Q: The target is a DUF3168 domain-containing protein from Comamonadaceae.

Target sequence: MNYFAVCDNISAILAARVTALRAVTAEQAATHKSAPSGATAVVCFAGEQVIEVISEDAYSAEQTYAVVLMCRGATASGRDDGALVYGIIRALSGSRPLPEERGFLAYSGCDSDFEDNARYYTLTFKIKRMQTIL

Starting binder sequence: MKKKKKKKKEAFTAEEIKKINEKMIDLVNHGFDPTDMTKEEAIEYVLSSAGIDPDKIFNSDYNRDFASLVYRLLKFLYRLRQRRRR

Predicted structure:
């Protein structure tokens, strides 16, 4: 199982479909002295829950992936934030990050937080996968 | 000469980011409560636990921003863990 390959594929979908946003990788991070203009996001694996043991070597699980978005600026209205959050949901909800599997990402929630002149949004996406061990 | 290149390129590597993610999940699943300490203390604890020098946070604005995202993810994972206590 390669959870971080799913993260890489989600990042690629975001890079292609949400052009105001950079899904941050280590290579892109190494080239910047400061946060890039616009919003910054990190795609992370946030956990897995086994739904059902199918056999000795197979199970189904629900995996959770988080997109943690940080927005900088003094925009009191948050209009650009809302459009960006919605753009991420549109880009990922219903998408298939694993081309050989039928599972798709389902948007499951957004938590927001504000601290130190930055606005944070944690968007969660779930995908059901069937895994064969062995 | 070569020190200029290193100074500009002290961002967290892709491998370090992966270790931090795995460690955050492991720590929270074993009861780590990031709200029992300061934000800075929680971040330093995760980095040290992952074998990463916490002083790396101060090498660039990008590393500081990433550390803040780590803290947000820690709090999110902790809240998820609390809701799943059975």
């Amino acid at each position: 199982m390669n959870y971080f390959a799913v993260c890489d594929n989600i990042s690629a979908i975001l890079a292609a479909r949400v052009t105001a946003l950079r899904a941050v990788t280590a290579e892109q991070a190494a080239t910047h002295k400061s946060a890039p203009s616009g919003a910054t996001a990190v795609v992370c694996f946030a956990g897995e829950q086994v739904i059902e043991v199918i056999s000795e070597d197979a199970y189904s699980a629900e995996q959770t992936y988080a997109v943690v978005l940080m927005c900088r600026g003094a925009t009191a209205s948050g209009r650009d934030d809302g459009a960006l959050v919605y753009g991420i949901i549109r880009a990922l909800s219903g998408s298939r990050p694993l081309p050989e599997e039928r599972g798709f990402l389902a948007y499951s929630g957004c938590d927001s937080d504000f601290e130190d002149n930055a606005r944070y949004y944690t968007l969660t996406f779930k995908i059901k996968r069937m895994q064969t061990i062995l | 000469m070569k020190k200029k290149k290193k100074k500009k390129k002290e961002a967290f590597t892709a491998e370090e980011i992966k270790k931090i993610n795995e460690k955050m999940i492991d720590l929270v699943n074993h009861g780590f409560d990031p709200t029992d300490m300061t934000k800075e203390e929680a971040i330093e604890y995760v980095l040290s636990s992952a074998g990463i020098d916490p002083d790396k946070i101060f090498n660039s604005d990008y590393n500081r921003d990433f550390a803040s995202l780590v803290y947000r993810l820690l709090k999110f994972l902790y809240r998820l863990r609390q809701r799943r206590r059975r």

A: All structures and outcomes here are model predictions, untested by experiment.

Q: Tell me whether mutating the binder's Lys9 to Phe improves or worsens predicted binding.

A: Neither; predicted binding is about equal, so the starting design remains the template. Neither side chain makes steady contact with the target from this loop.

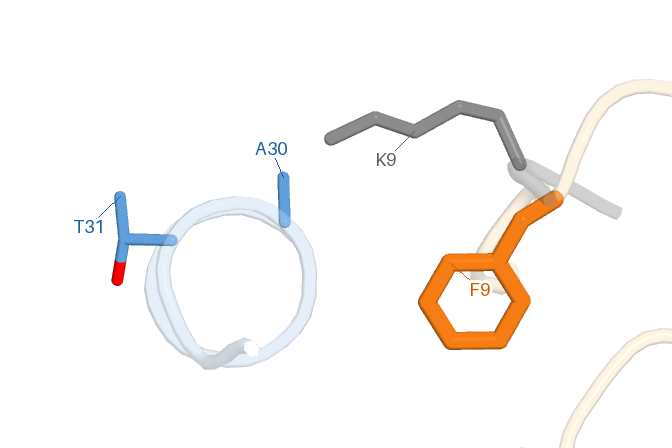
Lys9 to Phe near the target's Ala30 and Thr31, with the old side chain gray, the new one orange and target residues blue. Each close-up shows one of several predicted models, with close polar atoms joined by dashes; the text counts only contacts that most of the models share.

Q: Is weaker binding predicted with Arg81 to His?

A: No, better binding is predicted, and this becomes the template. Neither residue at this helix 4 position steadily touches the target, and the binder's Ile17 loses contact with the target's Ala26, so the contacts leave the gain unexplained.

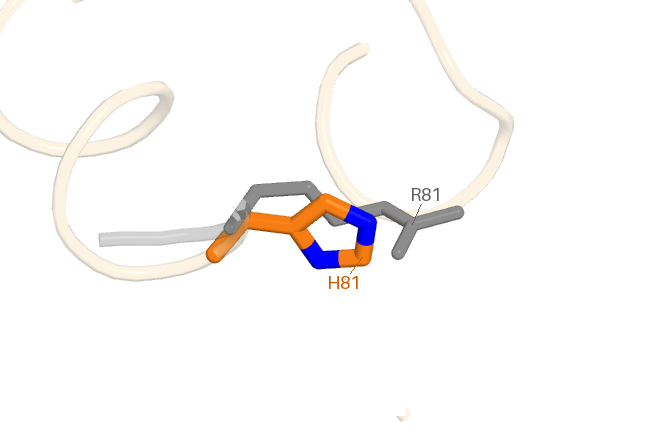
Arg81 to His, with no target residue close enough to show.

Q: True or false: Asn21 to Met with Arg84 to Gly is expected to cost some binding.

A: True, predicted binding falls, and the template stays. Asn21, in helix 1, packs against the target's Phe4 and Cys44 and hydrogen-bonds to its Phe45 backbone, while Arg84 only grazes the target. The variant has no reliably placed complex. Methionine lacks asparagine's amide and glycine can loosen a helix, so either could be responsible.

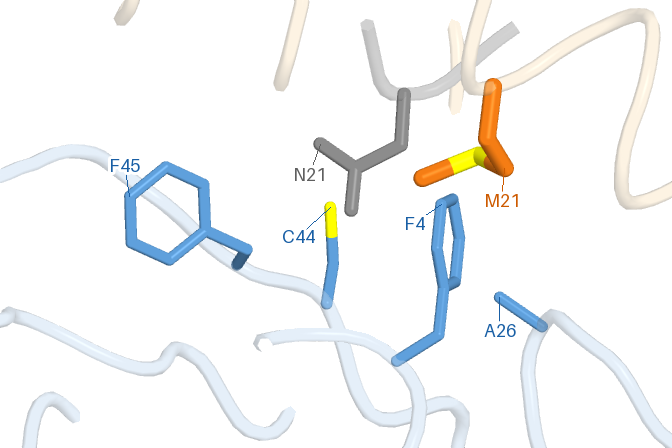
Asn21 to Met beside the target's Phe4, Ala26, Cys44 and Phe45.

Q: Could Lys18 to Val weaken the interaction?

A: Unlikely; it is predicted to stay similar, and the template is unchanged. Both side chains rest on the target's Phe4, suggesting that this helix 1 contact needs no positive charge.

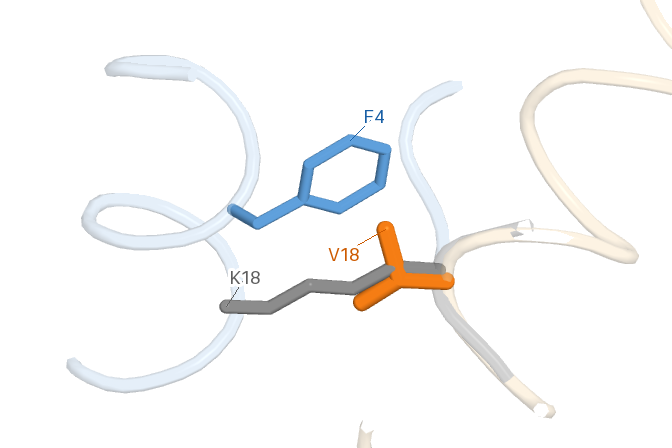
Lys18 to Val beside the target's Phe4.

Q: Does Asn21 to Gln with Tyr71 to Trp reduce predicted affinity?

A: No, predicted affinity seems steady, and the template stands. Gln21 still meets the target's Phe4, though it loses Cys44 and the backbone bond to Phe45. Either ring at position 71, in helix 4, just brushes the target's Glu115.

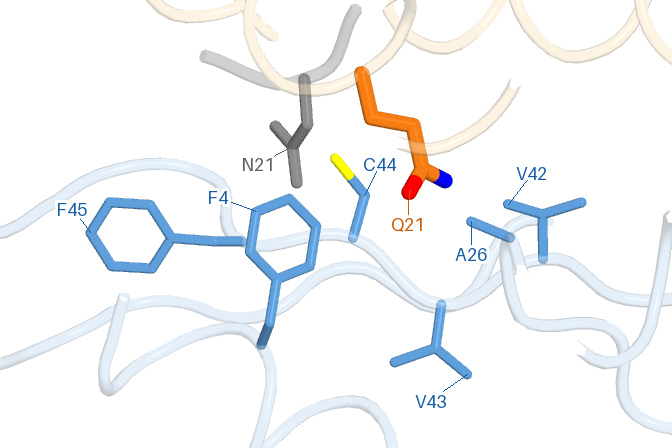
Asn21 to Gln near the target's Phe4, Cys44 and Phe45.

Q: Is the interaction likely to be reinforced by Glu22 to Leu with Tyr71 to Phe?

A: Yes, greatly, according to the prediction, and both mutations enter the template. Leu22, in helix 1, lies against the target's Phe4 as glutamate did, and a hydrophobic side chain plausibly suits that ring better than a charged one. Position 71 still hardly reaches the target's Glu115, but its share of the gain cannot be separated.

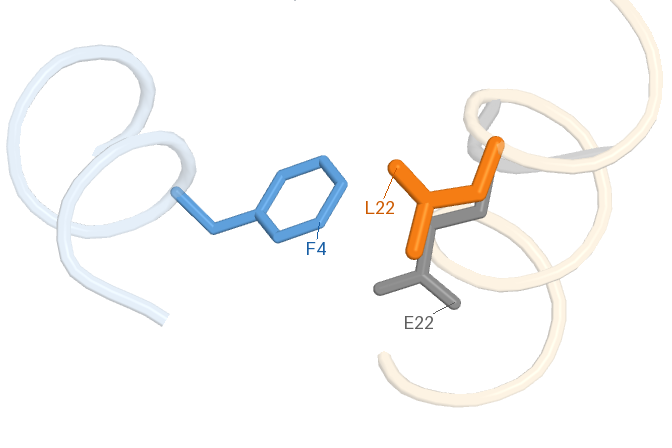
Glu22 to Leu against the target's Phe4.

Q: Tell me whether Lys18 to Arg with Arg72 to Gln leaves modelled binding better or worse.

A: Better, as modelled, and both are kept. Arg18 retains the target's Phe4 and adds a salt bridge to its Asp8. In helix 4, Gln72 replaces salt bridges to the target's Asp113 and Glu115 with hydrogen bonds and still packs on Tyr120. The binder's Lys75 now pairs with both acids, perhaps compensating for the lost charge.

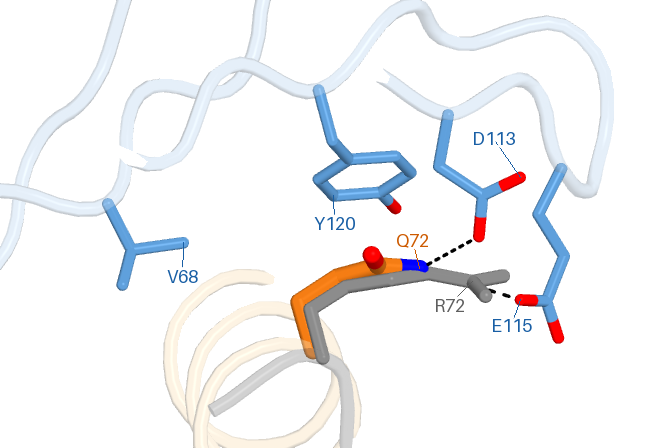
Arg72 to Gln among the target's Val68, Asp113, Glu115 and Tyr120.

Q: Would the variant with Leu77 to Ala and Arg84 to Gln be expected to bind less well?

A: Yes, much weaker binding is predicted, so both are dropped. Ala77 loses leucine's contact with the target's Ala46, while Gln84 hydrogen-bonds to the target's Gln49, where arginine packed. The binder shifts, losing contacts with the target's Asp8, Val42 and Cys44. Lost hydrophobic bulk at 77 is a plausible cause, though not isolated.

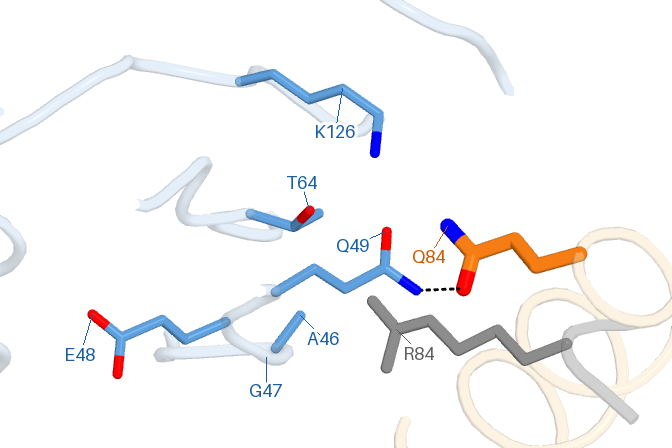
Arg84 to Gln near the target's Glu48, Gln49, Thr64 and Lys126.

Q: True or false: Phe76 to Thr with Leu77 to Ile is expected to sacrifice binding.

A: False; predicted binding improves, and this is the new template. Phe76 covers the target's Thr122 and Thr124, whereas Thr76 touches only Thr122, and Ile77 preserves the Ala46 contact. A small polar residue may suit those strand threonines, though both mutations could contribute.

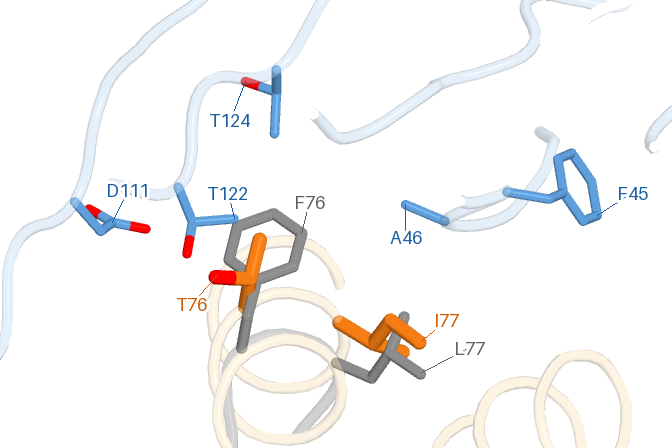
Phe76 to Thr and Leu77 to Ile near the target's Ala46, Asp111, Thr122 and Thr124.

Q: Could Gln72 to Val weaken the interaction?

A: Unlikely; it should stay similar in the prediction, so Gln72 remains. Valine gives up the hydrogen bond to the target's Asp113 but still packs against that residue and Tyr120, suggesting the bond is dispensable.

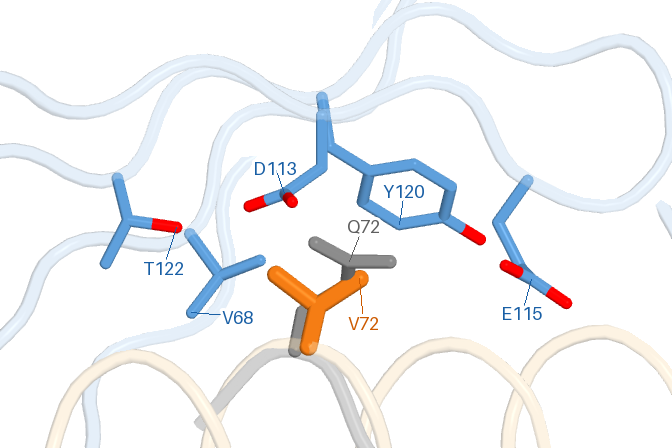
Gln72 to Val beside the target's Asp113, Glu115 and Tyr120.

Q: Does combining Ile17 to Val, Asn21 to Gln and Tyr62 to Asp reduce computed affinity?

A: No, computed affinity seems to increase, and all three join the template. In helix 1, Val17 keeps the target's Ala26 and Glu27 but loses Ala30, and Gln21 keeps Phe4 and the Phe45 backbone bond. In helix 4, Tyr62 spreads over the target's Ala30 through Lys33, whereas Asp62 touches Lys33 and hydrogen-bonds to the Ser34 backbone. An acid may suit that lysine-bearing loop, but the credit is shared.

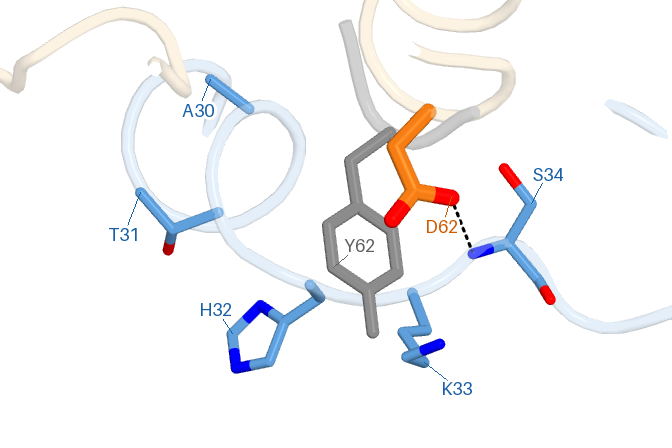
Tyr62 to Asp near the target's His32, Lys33 and Ser34.

Q: Is the interaction likely to be reinforced by Leu22 to Tyr, Phe66 to Leu and Arg84 to Leu?

A: No, it is predicted to be undermined, and none is kept. Tyr22 meets the target's Tyr3, Phe4 and Phe45 as leucine does, and Leu66 retains Ala30. Leu84 cannot hydrogen-bond to the target's Gln49, and the binder's Asp62 and Ser68 lose their bonds to the target's Ser34 and Asp116. Those losses may matter, but no single mutation can be blamed.

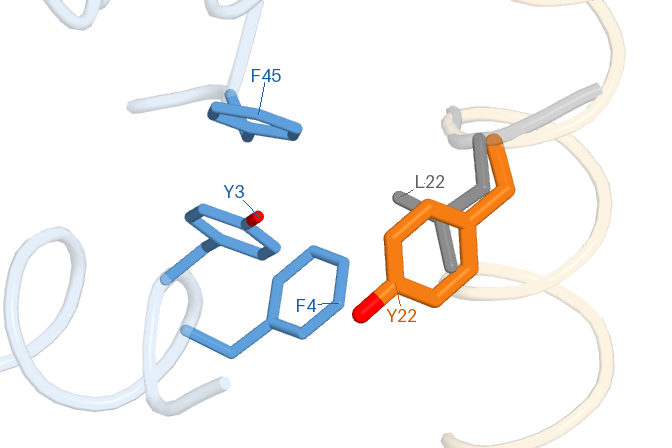
Leu22 to Tyr against the target's Tyr3, Phe4 and Phe45.

Q: Tell me whether Asp62 to Glu with Arg84 to Phe helps or hurts predicted binding.

A: Neither; modelled binding looks about equal, leaving the template alone. Glu62 touches the target's His32 and Lys33 without the Ser34 bond. Phe84 gives up the target's Gln49 but removes a positive charge near its Lys126. Apparently neither hydrogen bond is essential.

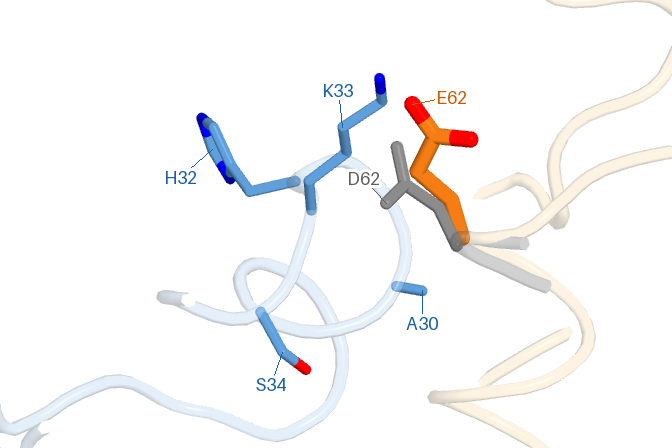
Asp62 to Glu near the target's His32, Lys33 and Ser34.

Q: Is weaker binding predicted with Ile77 to Val?

A: No, comparable binding is expected, and Ile77 stays. Valine still reaches the target's Ala46, which alanine does not, so a modest branched side chain seems sufficient.

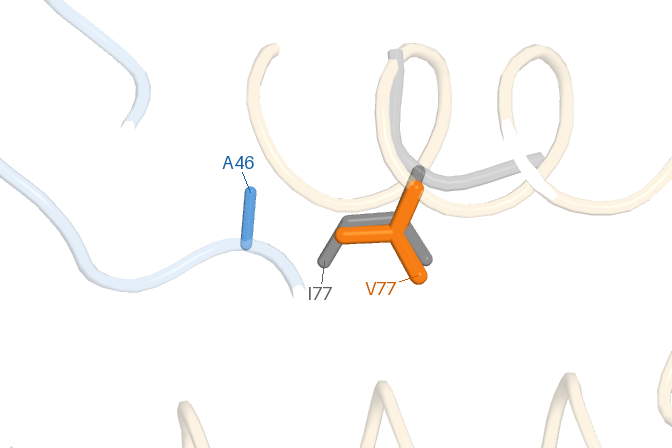
Ile77 to Val against the target's Ala46.

Q: True or false: Leu73 to Tyr with Lys75 to Arg is expected to cost binding.

A: True, a large loss is predicted, and both are discarded. Like leucine, Tyr73 packs from helix 4 onto the target's Cys44, and it adds contact and a backbone hydrogen bond with Phe45. Arg75 keeps the salt bridge to the target's Asp113, but the binder's Gln72 loses its bond there. The larger ring may crowd the interface despite its extra contacts.

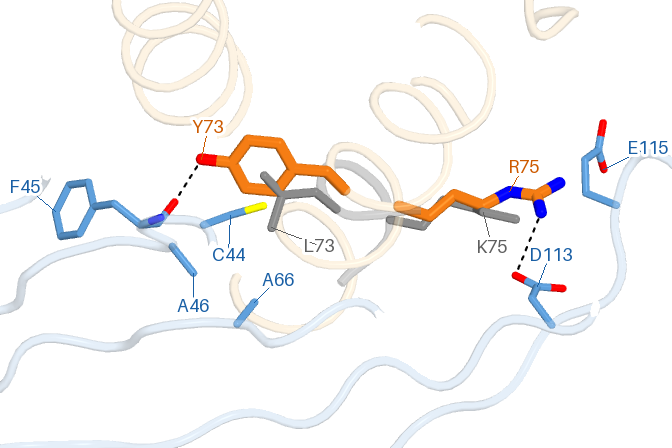
Leu73 to Tyr and Lys75 to Arg near the target's Cys44, Phe45, Asp113 and Glu115.

Q: Could Ile25 to Val with Arg83 to Phe weaken the interaction?

A: Unlikely; predicted binding is similar, and the template holds. Val25, in helix 1, still covers the target's Phe45, Ala46 and Gly47. Phe83 abandons a salt bridge to the target's Asp111, which therefore seems optional.

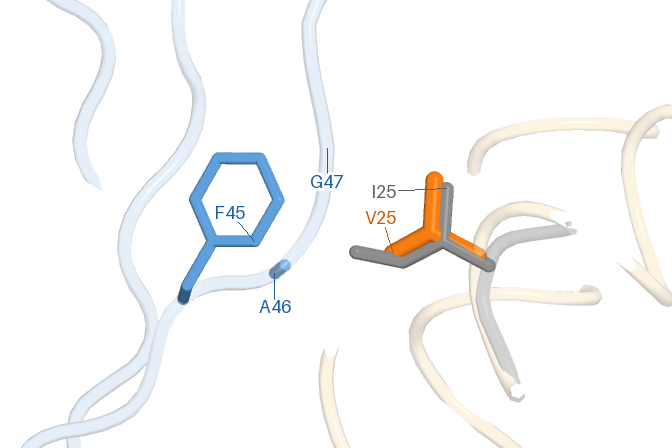
Ile25 to Val over the target's Phe45, Ala46 and Gly47.

Q: Does Arg18 to Trp with Leu73 to Trp reduce predicted affinity?

A: Yes, predicted affinity drops sharply, and neither is adopted. Trp18 keeps the target's Phe4 and reaches Met1, but loses arginine's salt bridge, by now with Glu27. Trp73 keeps the target's Cys44, adds Ala26 and bonds to the Phe45 backbone, while the binder's Gln21 loses its own bond there. Crowding at 73 would fit both aromatic variants, though each carries another mutation.

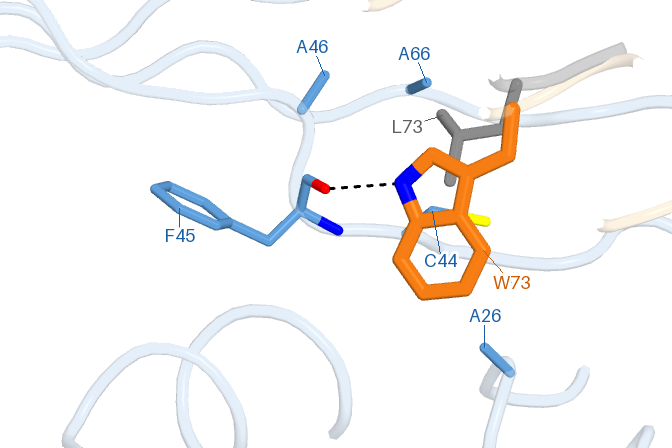
Leu73 to Trp among the target's Ala26, Cys44, Phe45 and Ala66.

Q: Which design is best overall?

A: The template completed by Val17, Gln21 and Asp62, which also carries Arg18, Leu22, Phe71, Gln72, Thr76, Ile77 and His81. It is predicted to bind far better than the starting design, with a confidently modelled interface.

Its sequence: MKKKKKKKKEAFTAEEVRKIQLKMIDLVNHGFDPTDMTKEEAIEYVLSSAGIDPDKIFNSDDNRDFASLVFQLLKTIYRLHQRRRR

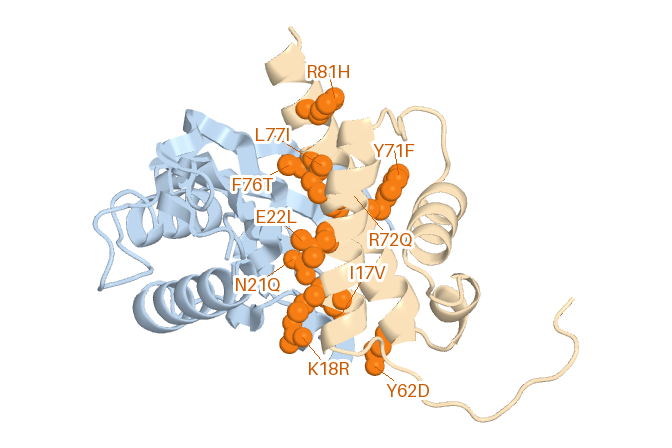
The final complex, with the target pale blue, the binder pale orange and side chains changed from the start as orange spheres.

Q: What does this target want from a binder?

A: The predictions favor aliphatic side chains from helices 1 and 4 on its hydrophobic patch: leucine at 22 against the target's Tyr3, Phe4 and Phe45, isoleucine or valine at 25 and 77 around its Ala46, and leucine at 73 on its Cys44. An amide at 21 can bond to the target's Phe45 backbone.

Around that core, they favor arginine at 18 by the target's Phe4 and Glu27, an acid at 62 by its Lys33, glutamine or valine at 72 on its Tyr120, and threonine at 76 on its Thr122. The binder's Lys75 and Arg79 complement the target's Asp113 and Asp111.

They argue against large aromatics at 73, alanine at 77 and, less firmly, methionine at 21, although each appears only alongside another mutation.